# Side-chain swaps in an antibody against gacY

The target is gacY, a Rho GTPase-activating protein from Dictyostelium discoideum.

Target sequence: APLEDVINRPDNPGEIPVLFEKGIAYLSRRGLQVEGLFRLSGANSQIKSLRQGFDQGEDVDLEDVEDVHTVAGLLKLYLRELPSPLFPFDLYSSFIEISKGEQTKPQKVESLKLLLSLLPPANKALSKHLFKFLGKVIENSSVNKMNSVNLSIVFAPNLLKDKEGNVMDAVADAQFVNQVVQLILDNINILF

Starting antibody Fv: VH: QVQLVQSGAEVKKPGSSVKVSCKASGGTFSDYAMNWVRQAPGQGLEWIGQIIPIFGTAWYNAKFQGRVTITVDKSTTTAYMELSSLRSEDTAVYFCARGPYYDFWSGYFDYWGQGTTVTVSS VL: DIQMTQSPSSLSASVGDRVTITCKASQDISSYVAWYQQKPGKAPKFLIYAASSLQSGVPDRFSGSGSGTDFTLTISSLQPEDFATYFCQQYDSYPYTFGQGTKLEIK

The site combines target loop residues, including Arg39 through Ala43, with helical residues such as Asn44, Ser45, Lys76, Leu77, Arg80 and Ile153. All structures and binding effects here are computed, not measured.

Numbering runs sequentially along each chain. Antibody residues are marked heavy or light, and unmarked residues belong to the target. Each mutant is compared with the parent, the best design so far.

## Heavy tryptophan 59 to tyrosine

Does this swap make the antibody a better or a worse binder?

Prediction: A far better binder. The starting antibody has no reliable placement on gacY, whereas the mutant docks with heavy Tyr59 against Leu40. The smaller ring may fit more easily beside this loop. This mutant becomes the parent.

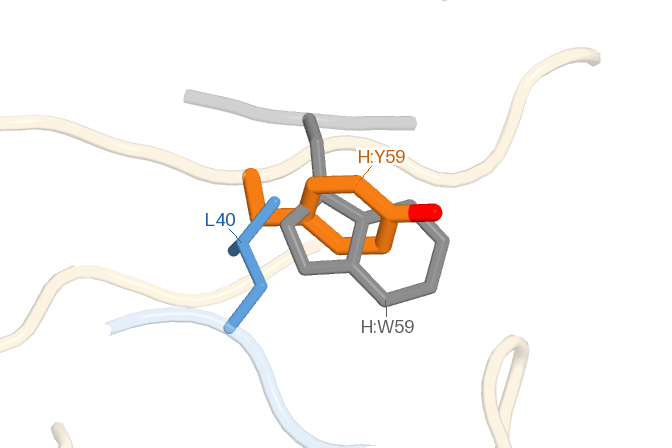
Heavy tryptophan 59 to tyrosine beside Leu40, with the old side chain gray, the new one orange and target residues blue. Dashes in these pictures mark polar contacts in a single prediction; the description keeps to bonds found in a majority of the models.

## Heavy tyrosine 59 to asparagine and tryptophan 105 to histidine

If both swaps are introduced, does binding go down?

Prediction: No, it goes up. Heavy Asn59 only grazes Leu40, and heavy His105 gives up the tryptophan's contacts with Lys48 and Leu77, while light Asp92 gains contact with Ser45. These changes do not readily explain the improvement. Both swaps are kept.

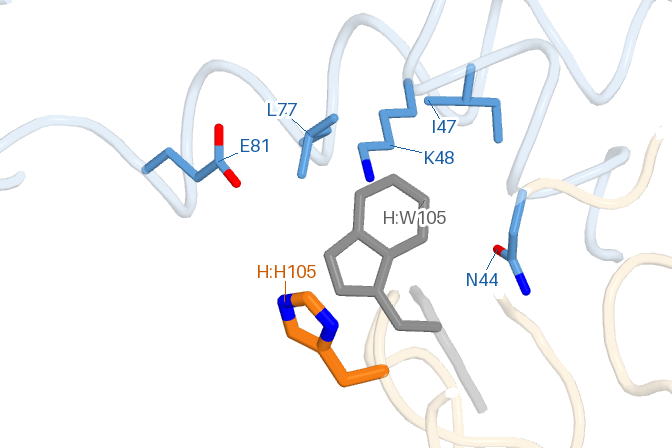
Heavy tryptophan 105 to histidine, with Lys48 and Leu77.

## Heavy histidine 105 to tryptophan and light tyrosine 94 to tryptophan

Are these larger rings worth adding?

Prediction: Probably not; binding is expected to fall. Heavy Trp105 reaches Lys76, Leu77 and Arg80, and light 94 still meets Ser41. However, the antibody shifts, separating heavy Phe55 from Ile153 and heavy Phe104 from Gly73 and Lys76. Those losses may outweigh the new contacts. The parent stays.

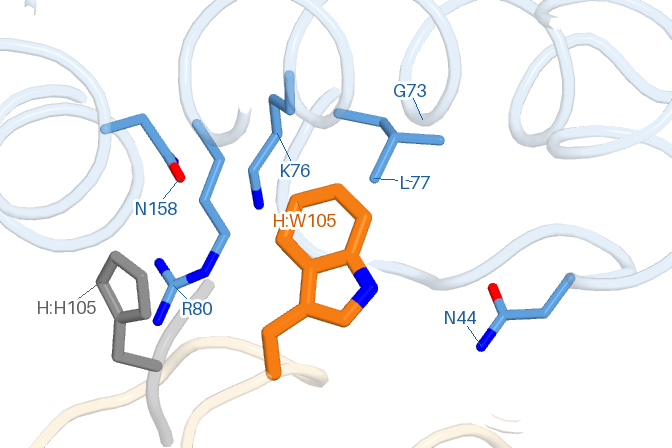
Heavy histidine 105 to tryptophan near Lys76, Leu77 and Arg80, with the parent overlaid on the new pose.

## Heavy phenylalanine 104 to tryptophan and histidine 105 to glutamine

Is this mutant a stronger binder?

Prediction: No, it binds about as well. Heavy Phe104 lies against Ile47, Gly73, Lys76 and Leu77, while its replacement rests on Leu77 and Arg80, perhaps an even trade. Neither residue at heavy 105 makes a lasting contact. The swaps are dropped.

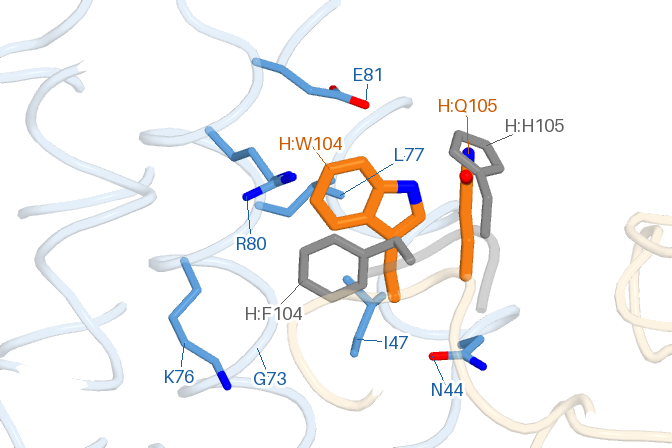
Heavy phenylalanine 104 to tryptophan and histidine 105 to glutamine, with Leu77 and Arg80.

## Heavy phenylalanine 104 to tyrosine and histidine 105 to tryptophan

Is binding preserved, improved or reduced after these swaps?

Prediction: Reduced. Heavy Tyr104 keeps Ile47 and Leu77 but loses Gly73 and Lys76, and heavy Trp105 finds no stable partner. The pair seems to add bulk without improving the fit, and neither swap is kept.

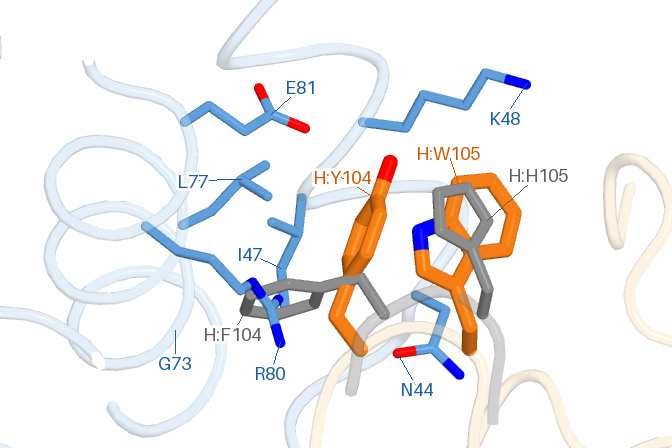
Heavy phenylalanine 104 to tyrosine and histidine 105 to tryptophan, with Ile47, Gly73 and Leu77.

## Heavy threonine 57 to tryptophan and phenylalanine 104 to threonine

What do these swaps do to complex formation?

Prediction: It is strongly disfavoured, and the mutant cannot be placed reliably. In the parent, heavy Thr57 hydrogen-bonds to Arg39 and heavy Phe104 covers the patch around Leu77. Crowding at the first position or removing the ring at the second could be responsible. The parent stays.

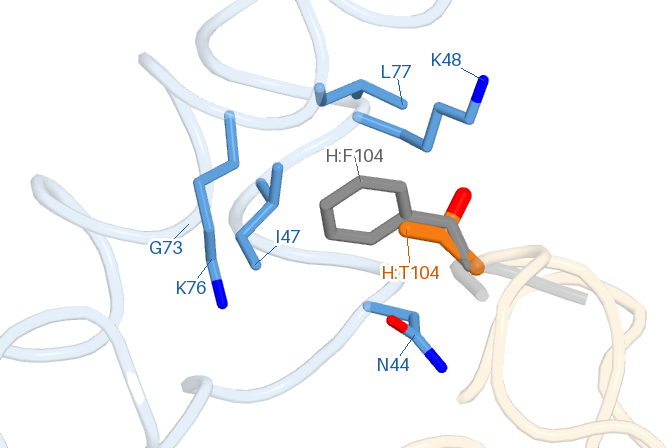
Heavy phenylalanine 104 to threonine, with Ile47, Gly73, Lys76 and Leu77.

## Heavy histidine 105 to leucine and serine 106 to threonine

Does this pair make a better or a worse binder?

Prediction: A slightly better binder. Heavy Leu105 now rests against Asn44, and heavy Thr106 hydrogen-bonds through its backbone to that residue, which the serine only brushes. The gain may be limited because heavy Asp103 loses its salt bridge to Arg80 and heavy Phe104 leaves Gly73. Both swaps carry forward.

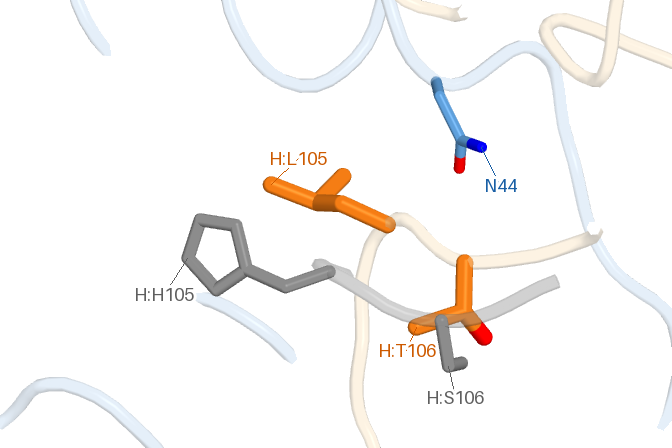
Heavy histidine 105 to leucine and serine 106 to threonine, with Asn44.

## Heavy isoleucine 52 to tyrosine, leucine 105 to tryptophan and threonine 106 to serine

If all three go in, does binding go down?

Prediction: Yes, it drops sharply. No dependable complex emerges, so the fate of the Asn44 contacts is unclear. Heavy Ile52 has no lasting target contact in the parent, and a ring there might crowd its neighbours, but no single swap can be blamed. None is kept.

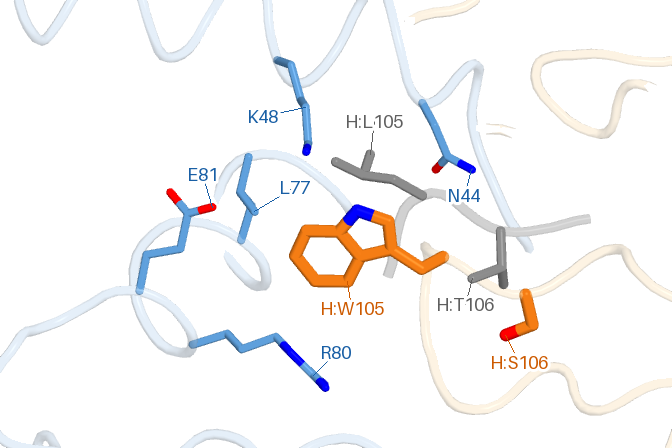
Heavy leucine 105 to tryptophan and threonine 106 to serine, with Asn44, Lys48 and Leu77.

## Heavy phenylalanine 55 to tryptophan

Is this swap worth making?

Prediction: Probably not; binding is expected to fall steeply. Heavy Trp55 retains Arg39, Asn150, Ile153 and Val154 and adds Met146, so its own contacts do not explain the fall. Elsewhere the Arg80 salt bridge returns, but heavy Tyr102 leaves Pro157 and heavy Thr106 loses its bond to Asn44. The larger ring may disturb how the antibody sits. Phenylalanine stays.

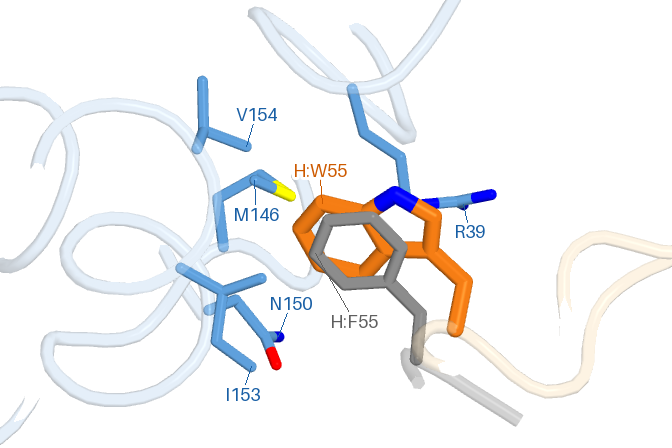
Heavy phenylalanine 55 to tryptophan, with Arg39, Met146, Ile153 and Val154.

## Heavy leucine 105 to tryptophan

Is this mutant a stronger binder?

Prediction: Yes, stronger. Where leucine meets only Asn44, heavy Trp105 also spans Ile47, Lys48 and Leu77, and heavy Asp103 regains its salt bridge to Arg80. The broad ring probably covers more nonpolar surface. Earlier mutants that introduce it carry other swaps too, so its value appears to depend on context. This becomes the parent.

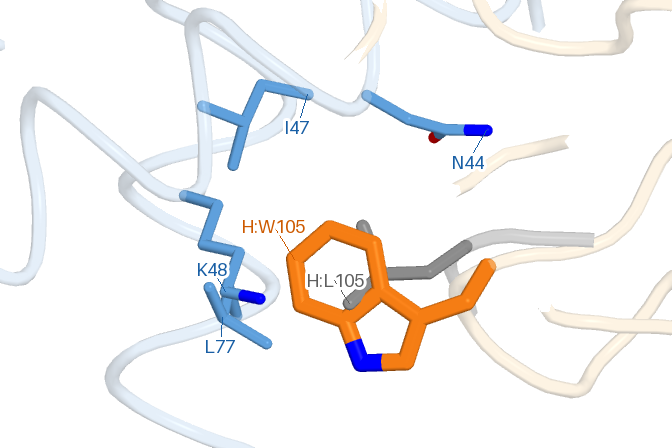
Heavy leucine 105 to tryptophan, with Asn44, Ile47, Lys48 and Leu77.

## Heavy threonine 106 to aspartate and glycine 107 to serine

Do these swaps preserve, improve or reduce binding?

Prediction: They reduce it. Neither new residue engages the target steadily, and the bond from heavy 106 to Asn44 disappears. Although heavy Phe104 gains a backbone bond to Asn44, it leaves Leu77, and heavy Trp105 leaves Lys48. Replacing a flexible glycine may help reshape the loop. The parent stays.

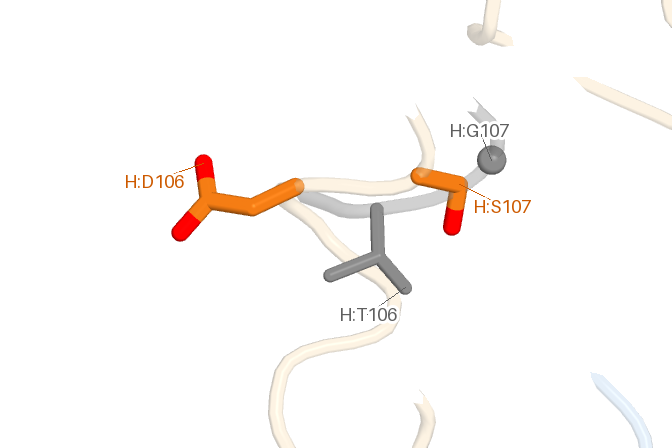
Heavy threonine 106 to aspartate and glycine 107 to serine, with no target residue close enough to show.

## Heavy threonine 106 to serine, tyrosine 108 to alanine and tyrosine 111 to isoleucine

How does complex formation respond?

Prediction: It is strongly disfavoured. Heavy Ala108 brushes Met168 as the antibody shifts, while hydrogen bonds from heavy 106 to Asn44 and from heavy Tyr101 to the Arg39 backbone vanish. Neither replaced tyrosine holds the target steadily, so they may support the antibody's loop instead. The swaps are discarded.

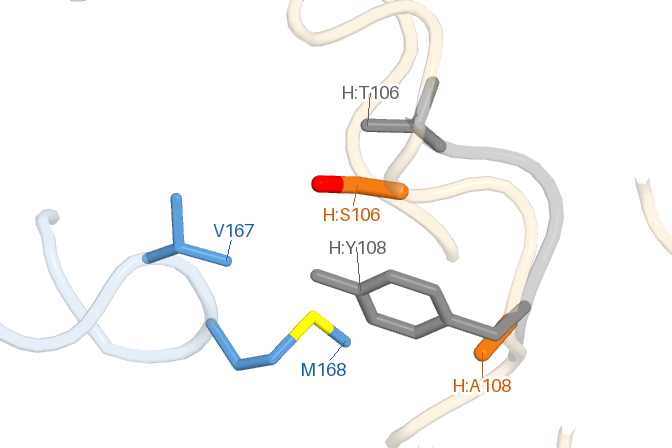
Heavy threonine 106 to serine and tyrosine 108 to alanine near Val167 and Met168, with the parent overlaid on the new pose.

## Heavy threonine 106 to serine and light serine 30 to glutamate

Is the result a better or a worse binder?

Prediction: A worse binder. Light Glu30 keeps the Ser45 contact and adds a salt bridge to Lys48. However, heavy Ser106 merely grazes Asn44, and heavy Asp103 loses its bridge to Arg80. The new charge pair apparently fails to compensate, and the parent stays.

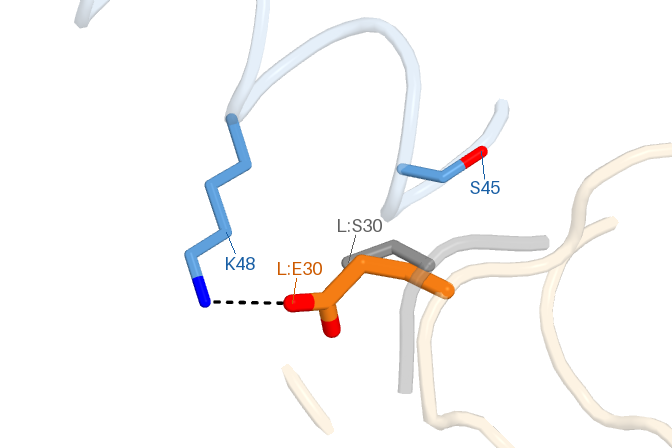
Light serine 30 to glutamate, with Ser45 and Lys48.

## Heavy phenylalanine 104 to tyrosine and light serine 93 to arginine

Is this combination worth it?

Prediction: Probably not; weaker binding is expected. Heavy Tyr104 hydrogen-bonds to Asn158 but leaves Leu77, while light Arg93 keeps Ala43 and bonds to Ser45. Heavy Asn59 also loses Leu40, and heavy Tyr101 loses its bond to the Arg39 backbone. The new bonds may be worth less than the displaced contacts. Neither swap is kept.

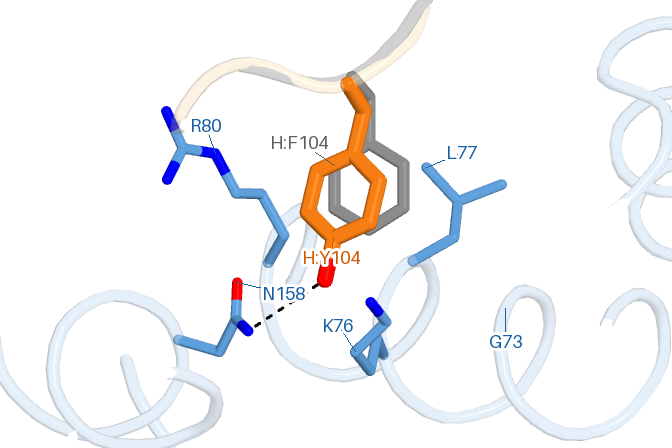
Heavy phenylalanine 104 to tyrosine, with Leu77, Arg80 and Asn158.

## Heavy threonine 106 to serine, tyrosine 108 to tryptophan and tyrosine 111 to proline

Does this mutant bind more strongly?

Prediction: No, it is weaker. The antibody moves, heavy 106 loses its bond to Asn44, and none of the new residues holds the target. Proline's constrained backbone or tryptophan's bulk could alter the loop. The parent stays.

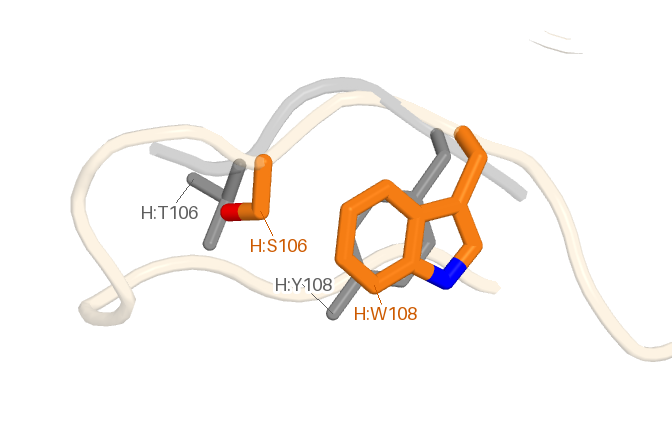
Heavy threonine 106 to serine and tyrosine 108 to tryptophan, with no target residue near enough to draw.

## Heavy aspartate 31 to tyrosine, threonine 57 to glutamate and tryptophan 105 to glutamate

Is binding preserved, improved or reduced?

Prediction: Improved. Heavy Tyr31 brushes Ala174 and Asn178, where aspartate has no lasting contact. Heavy Glu57 still rests on Arg39 but loses the hydrogen bond and sits near the like-charged Glu35. Heavy Glu105 trades the tryptophan's packing for a backbone bond to Asn44. These contacts do not clearly explain the gain, and no swap can take sole credit. All three carry forward.

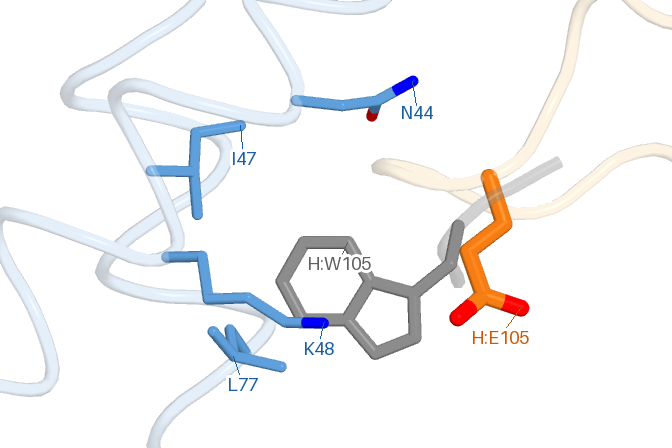
Heavy tryptophan 105 to glutamate, with Asn44, Ile47, Lys48 and Leu77.

## Light serine 30 to glutamine and tyrosine 94 to serine

What happens to complex formation with these swaps?

Prediction: It is essentially unaffected. Light Gln30 stays against Ser45 and adds hydrogen bonds to its backbone and to Ser49, while light Ser94 loses the tyrosine's contact with Ser41. Gain and loss may cancel. The parent stays.

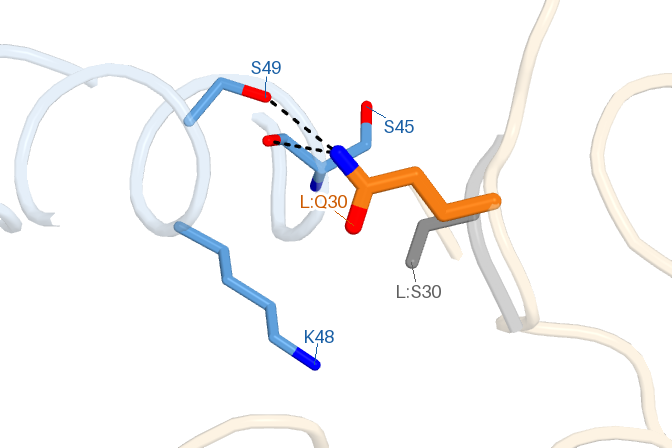
Light serine 30 to glutamine, with Ser45, Lys48 and Ser49.

## Heavy phenylalanine 104 to tyrosine and threonine 106 to serine

Do these swaps make a better or a worse binder?

Prediction: Neither; it stays comparable. Heavy Tyr104 loses Leu77, and heavy 106 only skims Asn44 in both parent and mutant. New hydrogen bonds from heavy Thr28 to Asp169 and from heavy Tyr31 to Asn178 may offset the loss. The swaps are not kept.

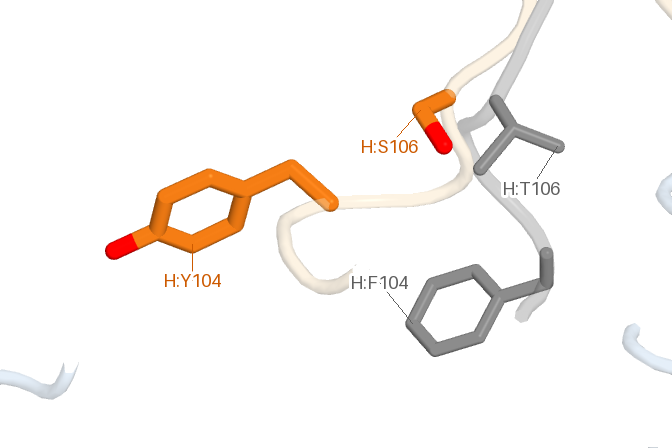
Heavy phenylalanine 104 to tyrosine and threonine 106 to serine, with the parent overlaid on the new pose and no target residue close enough to show.

## The final design

The best design carries heavy Tyr31, Glu57, Asn59, Glu105 and Thr106, with the light chain unchanged. It is predicted to bind far better than the start, and its interface is modelled with confidence.

Final sequence: VH: QVQLVQSGAEVKKPGSSVKVSCKASGGTFSYYAMNWVRQAPGQGLEWIGQIIPIFGEANYNAKFQGRVTITVDKSTTTAYMELSSLRSEDTAVYFCARGPYYDFETGYFDYWGQGTTVTVSS VL: DIQMTQSPSSLSASVGDRVTITCKASQDISSYVAWYQQKPGKAPKFLIYAASSLQSGVPDRFSGSGSGTDFTLTISSLQPEDFATYFCQQYDSYPYTFGQGTKLEIK

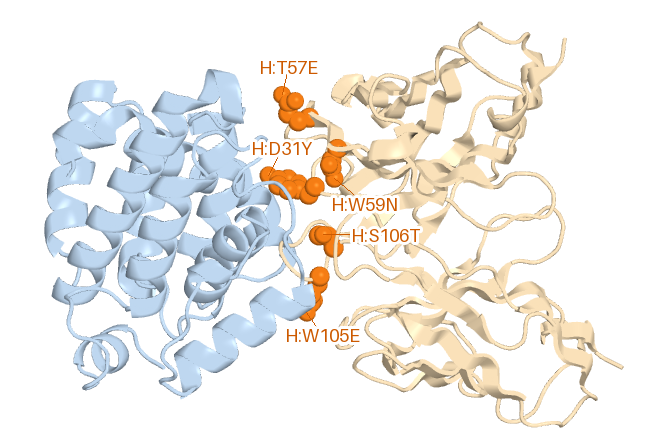
The whole final complex, with gacY pale blue, the antibody pale orange and side chains that differ from the start as orange spheres.

## What gacY wants from a binder

The predictions favour nonpolar packing at two patches: heavy Ile54 and Phe55 around Ile153, and heavy Phe104 on Leu77. Beside the latter, acidic heavy Asp103 pairs with Lys76 and Arg80. Along the target loop, heavy Tyr101 bonds to the Arg39 backbone, heavy Glu57 lies against Arg39, and light Tyr94 and Ser93 meet Ser41 and Ala43. At heavy 59, next to Leu40, something smaller than tryptophan is preferred.

Asn44 and Ser45 form the polar centre of the modelled interface. Light Asp92 hydrogen-bonds to both, and the backbones of light Tyr91 and heavy Glu105 bond to Asn44. Heavy 105 accepts very different side chains, depending on the accompanying swaps.

The predictions argue most directly against tryptophan at heavy 55. Combined swaps also suggest caution about removing the ring at heavy 104, enlarging heavy 52, or altering heavy 107, 108 and 111, which may shape the loop. No mutant that replaces heavy Phe104 or Thr106 improves on its parent. An added hydrogen bond or salt bridge does not ensure a predicted gain, so each is best weighed against what the rest of the interface loses.